The antibody in this run covers one face of a small helical protein, a patch built mostly from helices and finished by two short loops. The target is a transcriptional regulator with an XRE-family helix-turn-helix domain, from Pseudomonadota, and the sequence used may be only one domain of it. Every structure here is computed rather than measured, and each verdict on binding is likewise a calculation, resting on how a structure prediction model rated the interface.

Target sequence: MPTKTHVRTYLPATQEALELMGLEIAAARKARKWSETTLAERAGISRSSVQRIERGSPKAEVGMVFELASLLGIPLFGDDRRARLASSREKAPLLPQRIRTSKPKVSDEF

Starting antibody, heavy chain (HC) then light chain (LC): VH: QVQLVQSGAEVKKPGASVKVSCKASGYTSTFAIMHWVRQAPGQGLEWMGEIFLIYDTINYNEKFNTRVTMTRDTSTSTVYMELSSLRSEDTAVYYCVLVLESDSDDAPEYWGQGTTVTVSS VL: DIQLTQSPSFLSASVGDRVTITCSASTSLRIFEWYQQKPGKAPKLLIYTISNLESGVPSRFSGSGSGTEFTLTISSLQPEDFATYYCHQPQSLPWTFGQGTKLEIK

Predicted structure:
């Protein structure tokens, strides 16, 4: 087994978000009567990946985390996600294709 | 003690609507899902939908999606299921079912007493 | 939707008999339940996660199965066991149930 040679440190807000997401995934899974194995099968990932996500691991792939939340009915980005996505898509084509010494610009924000 | 108390029996005419309430008390978990299941006389059980209480996210059975509306009143811990455009085949006992997250791998579940809805012309 | 096909629909047996009810699912399941319902009452959970006995349920009840085939067994039928039995899957939405097995005691 390779030894751990570098530990990445995250801001407290990041650590709290990871922990909260993991706790909510675990709670929602249990409320649905799903085992870790069942959730893993539904998401197409390993059981150990589910365990890492539920522990709040910062090394979990974000796509896997979002997939678990979506499968469990946990709202991502609130209940207005579709409207916000549509708005963000409308703004994206307004950005310059090449950055120069341009005037202040309006950018997409979440 | 967890208790689910449903509203009383209803008699309705075809085309009307019915709104059944389920008041849930005696639990502290914030991660709870309320389901609705109905049973026509002499028939099996049919799932109508769920509401994830902490998130207010709702999933309807597509069979009922256009006729079923679920809402809640957090101040009274009450969930409502409304079924519109009633037909005679909607005559059934309607149950609320609360599933709680727990420290164990079994998710405790609790059934309301049932609400009889009769649709007759 | 996951279809559950329960058999038999009706079963008549004597006190002390061993009875078996089967349920076939249209897809492989890892979460599977059995309910008992007596007239005028809400369903009561007997077995969760295929084979785990719910608290307060007598040990004469047992569940087994894997993949698409599941069974509920009552090892020694008692007078209070006359009821209708349902298989159930909460693994996917919508929840689905078998059509029921009405068990009558001779």
């Amino acid at each position: 087994m390779p030894t751990k040679t570098h530990v990445r440190t995250y801001l407290p807000a990041t650590q709290e978000a990871l922990e909260l997401m993991g706790l909510e995934i675990a709670a929602a899974r249990k409320a649905r009567k799903w085992s870790e194995t069942t959730l893993a099968e539904r998401a197409g990932i390993s059981r150990s990946s589910v365990q890492r996500i539920e522990r709040g691991s910062p090394k979990a792939e974000v796509g896997m985390v979002f997939e678990l939340a979506s499968l469990l009915g946990i709202p991502l980005f609130g209940d207005d996600r579709r409207a916000r996505l549509a708005s963000s898509r409308e703004k994206a084509p307004l950005l310059p294709q090449r950055i120069r010494t341009s005037k202040p610009k309006v950018s997409d924000e979440f | 003690q967890v208790q689910l108390v449903q509203s009383g029996a209803e008699v309705k005419k075809p085309g009307a609507s019915v709104k059944v309430s389920c008041k849930a008390s005696g639990y502290t978990s914030t991660f709870a899902i309320m389901h609705w299941v109905r049973q026509a006389p002499g028939q099996g059980l049919e799932w109508m939908g769920e509401i994830f209480l902490i998130y207010d996210t709702i999933n309807y059975n597509e069979k009922f999606n256009t006729r079923v509306t679920m809402t809640r009143d957090t101040s009274t811990s009450t969930v409502y299921m409304e079924l519109s455009s009633l037909r005679s085949e909607d005559t059934a006992v309607y149950y609320c079912v609360l599933v709680l997250e727990s420290d164990s791998d079994d998710a405790p579940e609790y059934w309301g007493q049932g609400t009889t809805v009769t649709v007759s012309s | 939707d996951i279809q559950l096909t329960q058999s038999p629909s009706f079963l008549s047996a004597s006190v002390g008999d061993r009875v078996t009810i089967t349920c076939s699912a249209s897809t492989s399941l890892r979460i599977f339940e059995w309910y008992q319902q007596k007239p005028g009452k809400a369903p009561k959970l007997l077995i969760y996660t295929i084979s785990n006995l719910e608290s307060g349920v007598p040990s004469r009840f047992s569940g087994s199965g894997s993949g698409t085939e599941f069974t509920l067994t009552i090892s020694s039928l008692q007078p209070e066991d006359f009821a209708t039995y349902y298989c159930h899957q909460p693994q996917s939405l919508p929840w689905t149930f078998g059509q029921g097995t009405k068990l009558e005691i001779k």

Numbering runs sequentially along each chain. Antibody residues carry the prefix HC or LC; residues without a prefix belong to the target. The patch mixes acids (Glu24, Glu41), bases (Lys30, Arg32, Lys33, Arg42), small alanines (Ala27, Ala28, Ala31) and the broad ring of Trp34, with Gly73, Ile74 and Pro75 at one edge. The model finds no placement of the starting antibody that can be trusted, so its contacts are unknown. Each step below is compared with the best design so far.

The first step makes one edit, LC Gln91Tyr, in the third light-chain loop (CDR-L3). What the glutamine touches can't be said, for want of a reliable placement. The edited antibody is a better predicted binder and becomes the best design so far. Now there is an interface to read: LC Tyr91 lies against Thr38 and Arg42, and its backbone hydrogen-bonds to Trp34 and Arg42. A likely reason is that the aromatic ring offers more surface to pack than glutamine does.

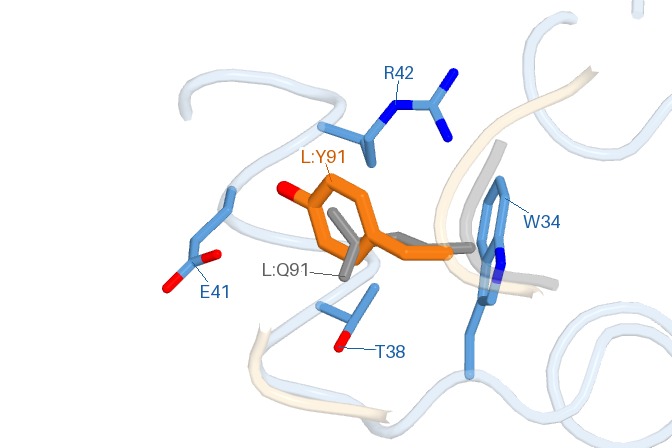
Close-up of LC Gln91Tyr near Trp34, Thr38, Glu41 and Arg42, with the old side chain gray, the new one orange and the target's residues blue. In every panel, a dashed line is a polar contact in that particular model; the text goes by what most predictions agree on, which may be fewer bonds.

The next step combines HC Glu50Tyr + LC Tyr91Trp + LC Ser92Trp. HC Glu50, in CDR-H2, forms a salt bridge with Arg32; LC Tyr91 has the contacts just described; LC Ser92 only grazes Arg42. The triple edit is predicted to bind far worse, and the earlier design stands. The model no longer places the antibody reliably, so there are no new contacts to compare. Losing the acid opposite Arg32 probably hurts, but the three edits can't be separated.

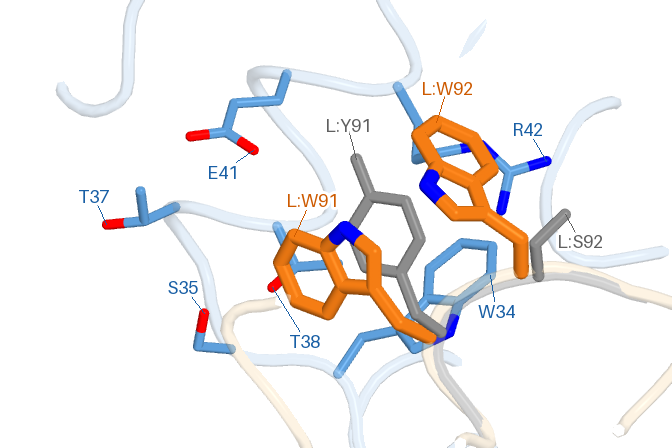
Close-up of LC Tyr91Trp and LC Ser92Trp, laid onto the earlier design's pose, near Trp34, Ser35, Thr37, Thr38, Glu41 and Arg42.

A single edit follows, HC Ile33Tyr, in CDR-H1. The isoleucine rests on Ala31 and Arg32. With tyrosine there, the antibody comes out far behind in the prediction, and the isoleucine stays. Its placement is lost too, so the contacts offer no explanation.

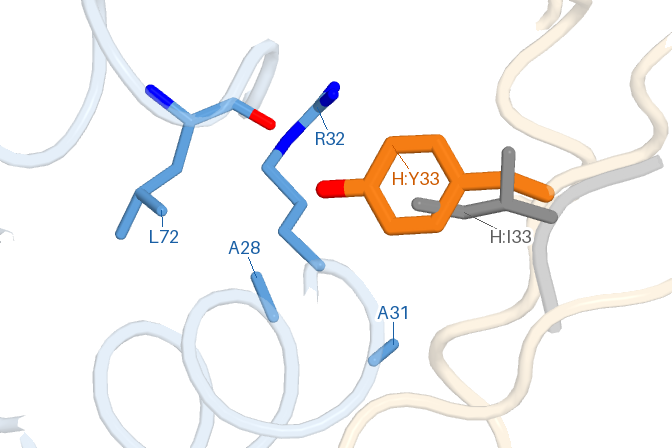
Close-up of HC Ile33Tyr, laid onto the earlier design's pose, near Ala28, Ala31, Arg32 and Leu72.

Then come HC Phe31Met + HC Ile33Val + HC Phe52Tyr. HC Phe31 sits against Glu24 and Ala27, HC Ile33 against Ala31 and Arg32, and HC Phe52, in CDR-H2, against Ala28. Together these edits give a far poorer predicted binder, and none is kept. No dependable placement survives. Valine is smaller than isoleucine and methionine lacks a ring, so weaker packing is a plausible cause, though not one that can be pinned to any single edit.

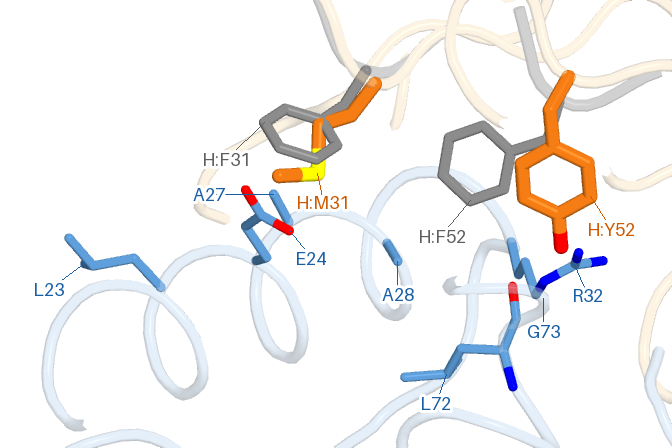
Close-up of HC Phe31Met and HC Phe52Tyr, laid onto the earlier design's pose, near Leu23, Glu24, Ala27, Ala28, Arg32, Leu72 and Gly73.

The next step edits both third loops: HC Leu100Pro + HC Glu101Tyr + LC Pro90Leu. HC Leu100 has no steady contact, HC Glu101 lies along Ala27 and Lys30, and LC Pro90 covers Lys33 while its backbone hydrogen-bonds to Trp34. This combination is predicted to bind better, and all three edits are carried forward. HC Tyr101 and LC Leu90 keep the contacts of the residues they replace, and HC Pro100 just reaches Lys30 and Ala31. Elsewhere, LC Tyr91 gains a hydrogen bond to Glu41 but loses its backbone bond to Trp34, LC Glu33 no longer packs on Lys33, and the backbone of HC Ala107 bonds to Lys33. The new bond to Glu41 may help; the trio can't be divided further.

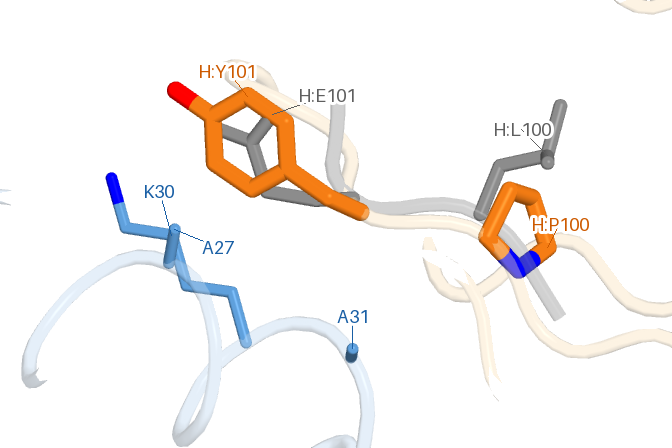
Close-up of HC Glu101Tyr and HC Leu100Pro near Ala27, Lys30 and Ala31.

Two of those positions change again in HC Tyr101His + LC Leu90Asp + LC Tyr91Leu. HC Tyr101 covers Ala27 and Lys30, LC Leu90 covers Lys33, and LC Tyr91 packs on Thr38 and Arg42 while hydrogen-bonding to Glu41. The result falls far behind in the prediction, and the best design so far is unchanged. The interface can't be modelled with confidence. One likely cost is that leucine's side chain cannot make a hydrogen bond to Glu41.

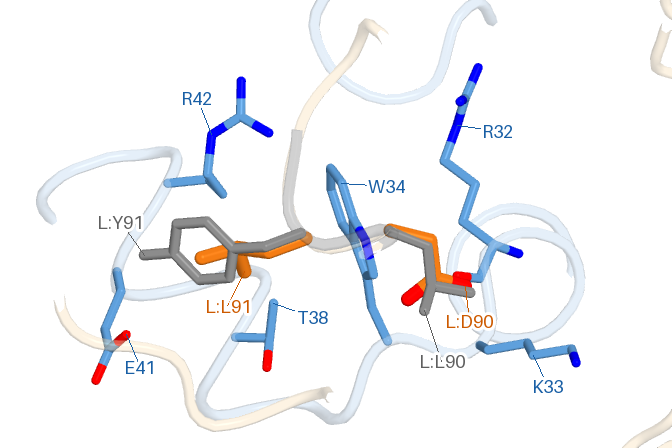
Close-up of LC Tyr91Leu and LC Leu90Asp, laid onto the earlier design's pose, near Arg32, Lys33, Trp34, Thr38, Glu41 and Arg42.

HC Tyr55Trp is tested alone. In CDR-H2, HC Tyr55 hydrogen-bonds to Glu24 and leans on Ile74 and Pro75. The tryptophan version is plainly a poorer predicted binder, so the tyrosine stays. HC Trp55 still covers Ile74 and Pro75 and also packs on Glu24, while HC Phe52 picks up Gly73. What disappears is the hydrogen bond to Glu24, which probably matters more than the added ring surface.

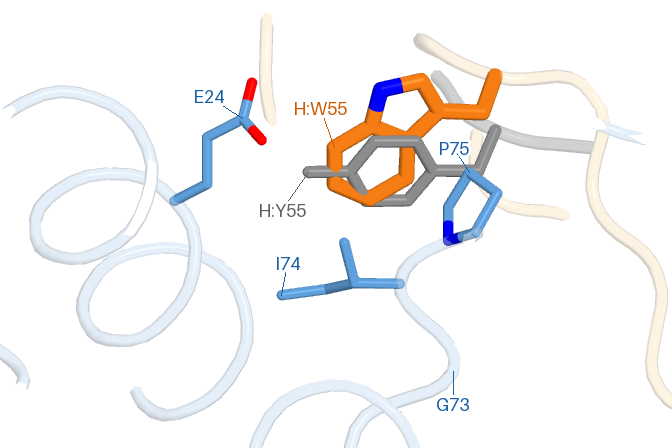
Close-up of HC Tyr55Trp near Glu24, Gly73, Ile74 and Pro75.

The following step joins HC Ile33Ala + HC Tyr55Leu + LC Ile31Tyr. HC Ile33 packs on Ala31 and Arg32, HC Tyr55 has the contacts just given, and LC Ile31, in CDR-L1, lies on Trp34. This antibody is predicted to bind far worse, and nothing carries over. The model can't settle its placement. HC Ala33 offers less surface and HC Leu55 can't hydrogen-bond through its side chain; either could contribute, and the share of LC Tyr31 is unknown.

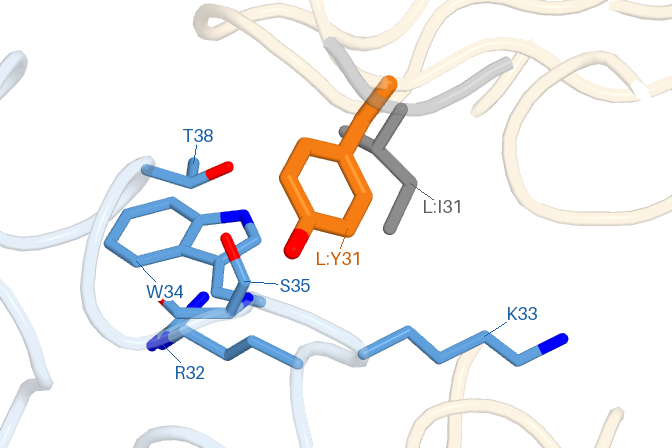
Close-up of LC Ile31Tyr, laid onto the earlier design's pose, near Arg32, Lys33, Trp34, Ser35 and Thr38.

Next are HC Phe31Glu + HC Tyr101Leu + LC Arg30Gly. HC Phe31 sits on Glu24 and Ala27, HC Tyr101 on Ala27 and Lys30, and LC Arg30, in CDR-L1, packs on Thr37 and Glu41 and forms a salt bridge with Glu41. The combination comes out far behind in the prediction and is dropped. Again no pose can be relied on. An acid at HC 31 would probably be repelled by Glu24, and glycine can't replace the arginine's charge.

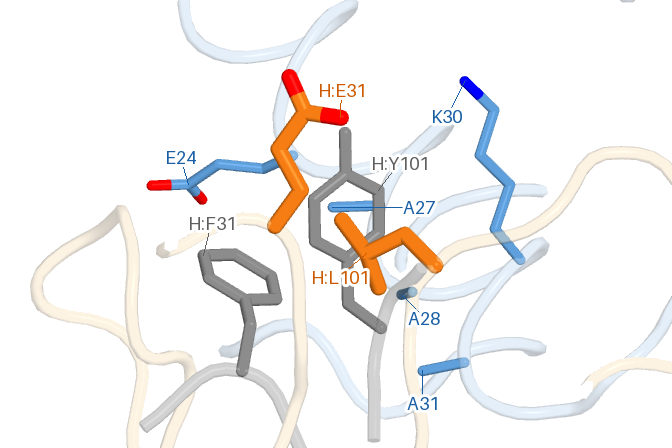
Close-up of HC Tyr101Leu and HC Phe31Glu near Glu24, Ala27, Ala28, Lys30 and Ala31.

Three mild-looking edits come next: LC Ile31Val + LC Leu90Val + LC Tyr91Phe. LC Ile31 covers Trp34, LC Leu90 covers Lys33 and bonds to Trp34 through its backbone, and LC Tyr91 reaches Thr38, Glu41 and Arg42. The trio is a far poorer predicted binder, and the previous residues remain. This time the interface can be read, in a shifted pose. LC Val90 keeps only its backbone bond, and LC Phe91 keeps Arg42 but loses Thr38 and Glu41. On the heavy chain, HC Tyr55 loses its hydrogen bond to Glu24. Phenylalanine has no hydroxyl, which likely explains the lost bond to Glu41, if not the whole shift.

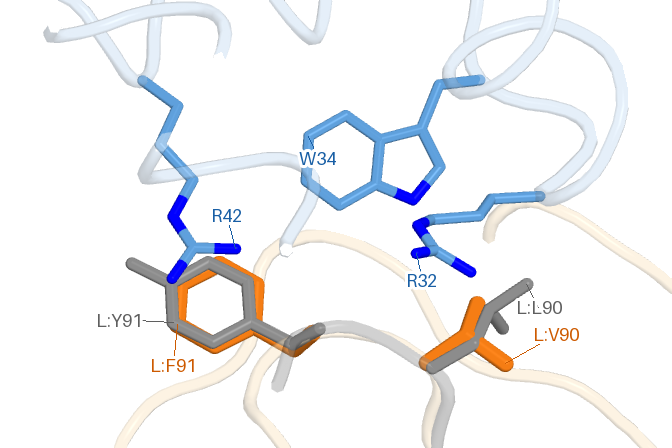
Close-up of LC Tyr91Phe and LC Leu90Val near Arg32, Trp34 and Arg42, with the old binder laid onto the new pose.

The heavy chain then takes HC Phe52Leu + HC Asp103Glu + HC Asp106Asn. HC Phe52 rests on Ala28, HC Asp103 just brushes Lys30, and HC Asp106 has no steady contact. With these edits the antibody comes out ahead in the prediction, and all three join the best design so far. HC Leu52 now packs on Gly73 instead of Ala28, HC Glu103 still brushes Lys30, and HC Asn106 makes slight contact with Lys33. These changes are too small to explain the gain.

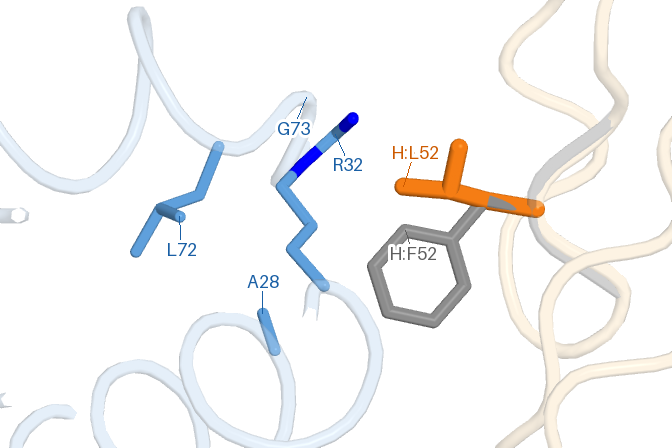
Close-up of HC Phe52Leu near Ala28, Arg32, Leu72 and Gly73.

HC Leu52Glu + HC Val99Gln + LC Tyr91Lys form the next step. HC Leu52 sits on Gly73, HC Val99, in CDR-H3, on Ala31 and Lys33, and LC Tyr91 on Thr38, Glu41 and Arg42, with its hydrogen bond to Glu41. The set is predicted to bind far worse and is left behind. No placement is trustworthy. Lysine at LC 91 gives up the aromatic ring and puts a positive charge near Arg42, a probable penalty, but all three edits are suspects.

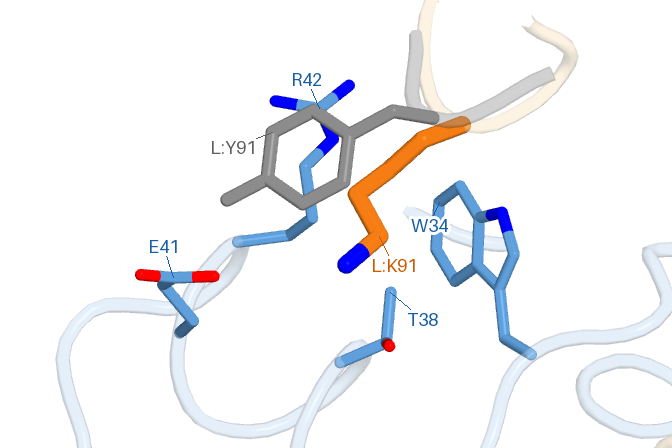
Close-up of LC Tyr91Lys, laid onto the earlier design's pose, near Trp34, Thr38, Glu41 and Arg42.

The next pair is HC Glu50Lys + HC Ser104Ala. HC Glu50 holds its salt bridge with Arg32, and HC Ser104 has no steady contact. The pair makes a far poorer predicted binder, so both original residues stay. The interface again dissolves in the model. The likely reason is charge: lysine would repel Arg32 where glutamate attracts it.

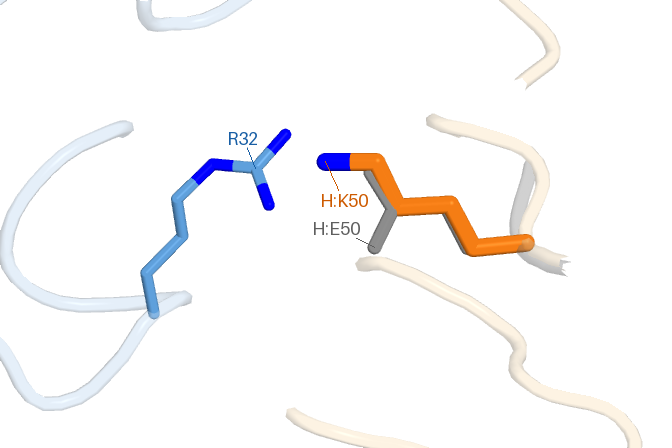
Close-up of HC Glu50Lys, laid onto the earlier design's pose, near Arg32.

HC Ile33Tyr now returns, joined by LC Arg30Ser. HC Ile33 packs on Ala31 and Arg32; LC Arg30 packs on Thr37 and Glu41 and has a salt bridge with Glu41. This pair is predicted to bind better and becomes the best design so far. HC Tyr33 covers Ala28, Ala31 and Arg32, and its side chain hydrogen-bonds to Arg32 and to the backbone of Leu72. LC Ser30 exchanges the salt bridge for hydrogen bonds to Thr38 and Glu41. HC Asn106 and HC Glu109 also gain contact with Lys33. Tyrosine's mix of ring and hydroxyl probably suits this spot, yet the same edit failed alone in an earlier background, so its value seems to depend on its surroundings.

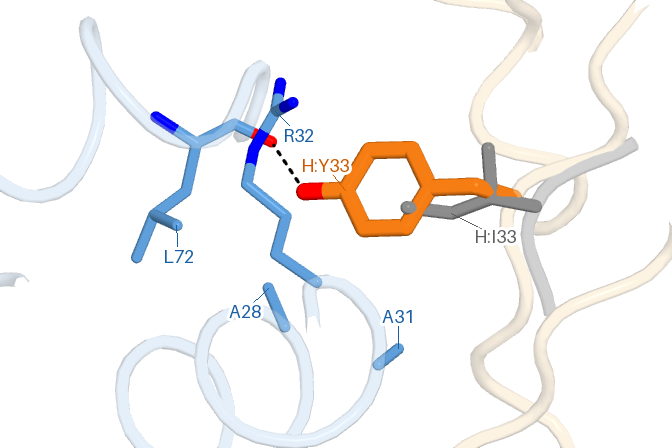
Close-up of HC Ile33Tyr near Ala28, Ala31, Arg32 and Leu72.

LC Ser30Ala + LC Tyr48Ala follow. LC Ser30 hydrogen-bonds to Thr38 and Glu41, and LC Tyr48, a framework residue, makes marginal contact with Lys33. The double edit is predicted to bind worse, and neither alanine is kept. LC Ala30 only skims Thr38, LC Ala48 has no steady contact, and HC Asn106 loses its hydrogen bond to Lys33. Alanine's side chain can't hydrogen-bond, which probably accounts for part of the loss.

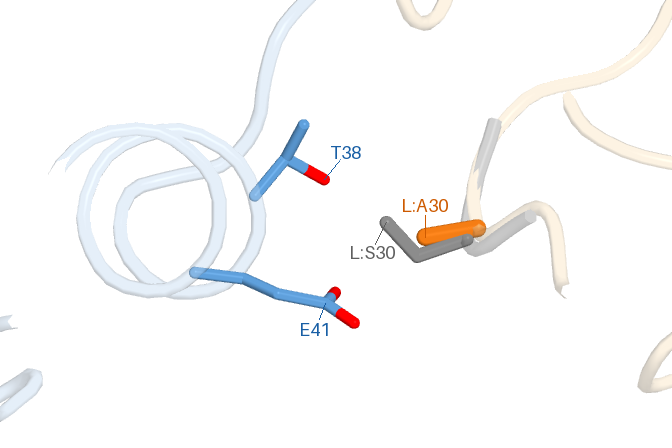
Close-up of LC Ser30Ala near Thr38 and Glu41.

Another step tries HC Pro108Leu + LC Ser30Arg + LC Leu93Ile. HC Pro108 has no steady contact, LC Ser30 has its two hydrogen bonds, and LC Leu93 touches Arg32 only lightly. The antibody comes out behind in the prediction, and the serine remains. LC Arg30 restores the salt bridge with Glu41, but HC Val99 loses Ala31, and HC Asn106 and HC Glu109 lose Lys33. The weakened grip on Lys33 is a likely cause, though which edit brings it about is unclear.

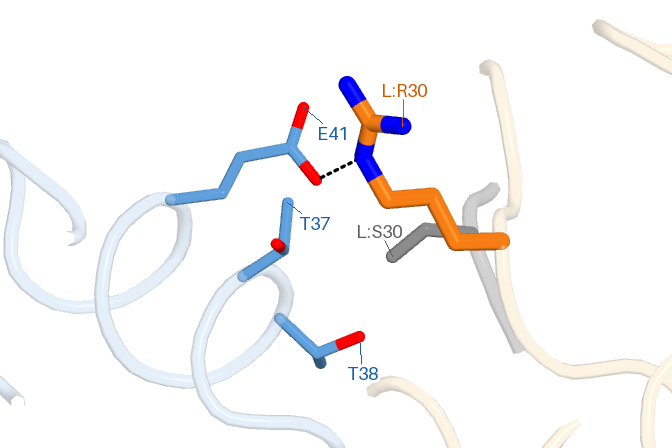
Close-up of LC Ser30Arg near Thr37, Thr38 and Glu41.

LC Ser30Arg appears once more, with LC Tyr91Gln. The serine bonds to Thr38 and Glu41; LC Tyr91 packs on Thr38, Glu41 and Arg42 and hydrogen-bonds to Glu41. The pair is a far poorer predicted binder, and the design is unchanged. LC Arg30 regains its salt bridge, while LC Gln91 keeps Thr38 and the backbone bond to Arg42 but loses its contacts with Glu41. Giving up the aromatic ring is probably costly, and the salt bridge doesn't make up for it.

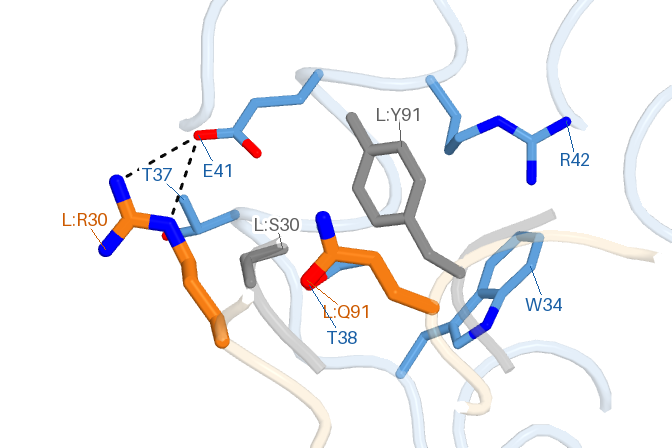
Close-up of LC Tyr91Gln and LC Ser30Arg near Trp34, Thr37, Thr38, Glu41 and Arg42.

HC Tyr101Ser + LC Tyr91Leu complete the series. HC Tyr101 spans Ala27 and Lys30, and LC Tyr91 has the contacts listed in the previous step. This version is predicted to bind worse, and both tyrosines stay. HC Ser101 holds Ala27, partly through a hydrogen bond to its backbone, but gives up Lys30. LC Leu91 keeps Arg42 and loses Thr38 and Glu41. Both replacements are smaller and lack a ring, so reduced packing is a reasonable inference.

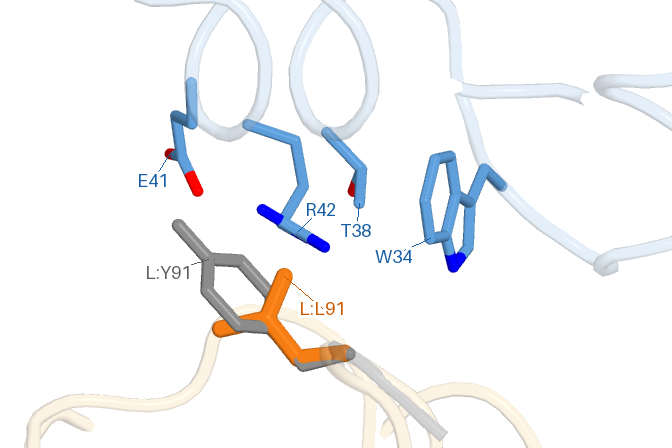
Close-up of LC Tyr91Leu near Trp34, Thr38, Glu41 and Arg42.

The overall best is therefore the design that gained HC Ile33Tyr + LC Arg30Ser, built on the edits accepted before it. It is predicted to bind far better than the starting antibody, and its modelled interface is confident.

Final antibody, heavy chain then light chain: VH: QVQLVQSGAEVKKPGASVKVSCKASGYTSTFAYMHWVRQAPGQGLEWMGEILLIYDTINYNEKFNTRVTMTRDTSTSTVYMELSSLRSEDTAVYYCVLVPYSESDNAPEYWGQGTTVTVSS VL: DIQLTQSPSFLSASVGDRVTITCSASTSLSIFEWYQQKPGKAPKLLIYTISNLESGVPSRFSGSGSGTEFTLTISSLQPEDFATYYCHQLYSLPWTFGQGTKLEIK

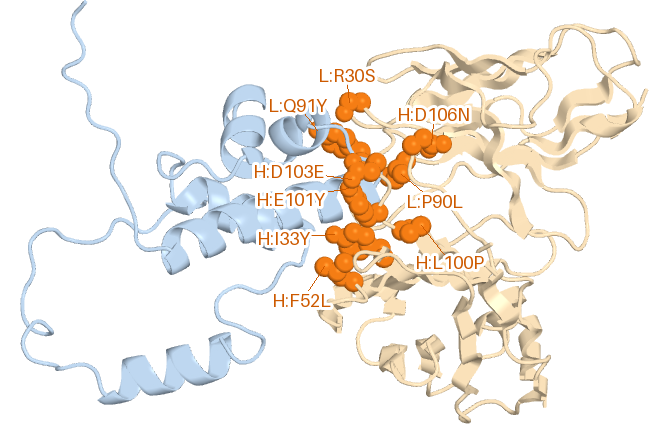
The whole final complex, with the target pale blue, the binder pale orange and the side chains that differ from the start shown as orange spheres.

What this target wants, as far as the predictions go, is tyrosine at several points and charge in the right places. LC 91 is the clearest case: tyrosine is favored for its ring against Thr38 and Arg42 and its hydrogen bond to Glu41, and every replacement tried falls behind, though always alongside other edits. HC 55 also favors tyrosine, for Glu24, Ile74 and Pro75; tryptophan alone is worse. HC 101 favors tyrosine over Ala27 and Lys30, and HC 33 favors it beside Arg32 only in the later background.

HC 50 calls for an acid facing Arg32, and HC 31 for an aromatic residue against Glu24 and the alanines. Modest greasy side chains suit HC 52 at Gly73, HC 99 at Ala31 and Lys33, and LC 90 at Lys33. At LC 30, a small polar serine is favored; alanine and arginine both appear only in losing combinations. HC Asn106 and HC Glu109 help hold Lys33.

The predictions advise against a base facing Arg32, an acid beside Glu24, and the loss of the tyrosine hydroxyls that reach Glu24 and Glu41. Since most edits were tested in groups, many of these preferences are leanings rather than isolated effects, and whether the final antibody truly binds remains unknown.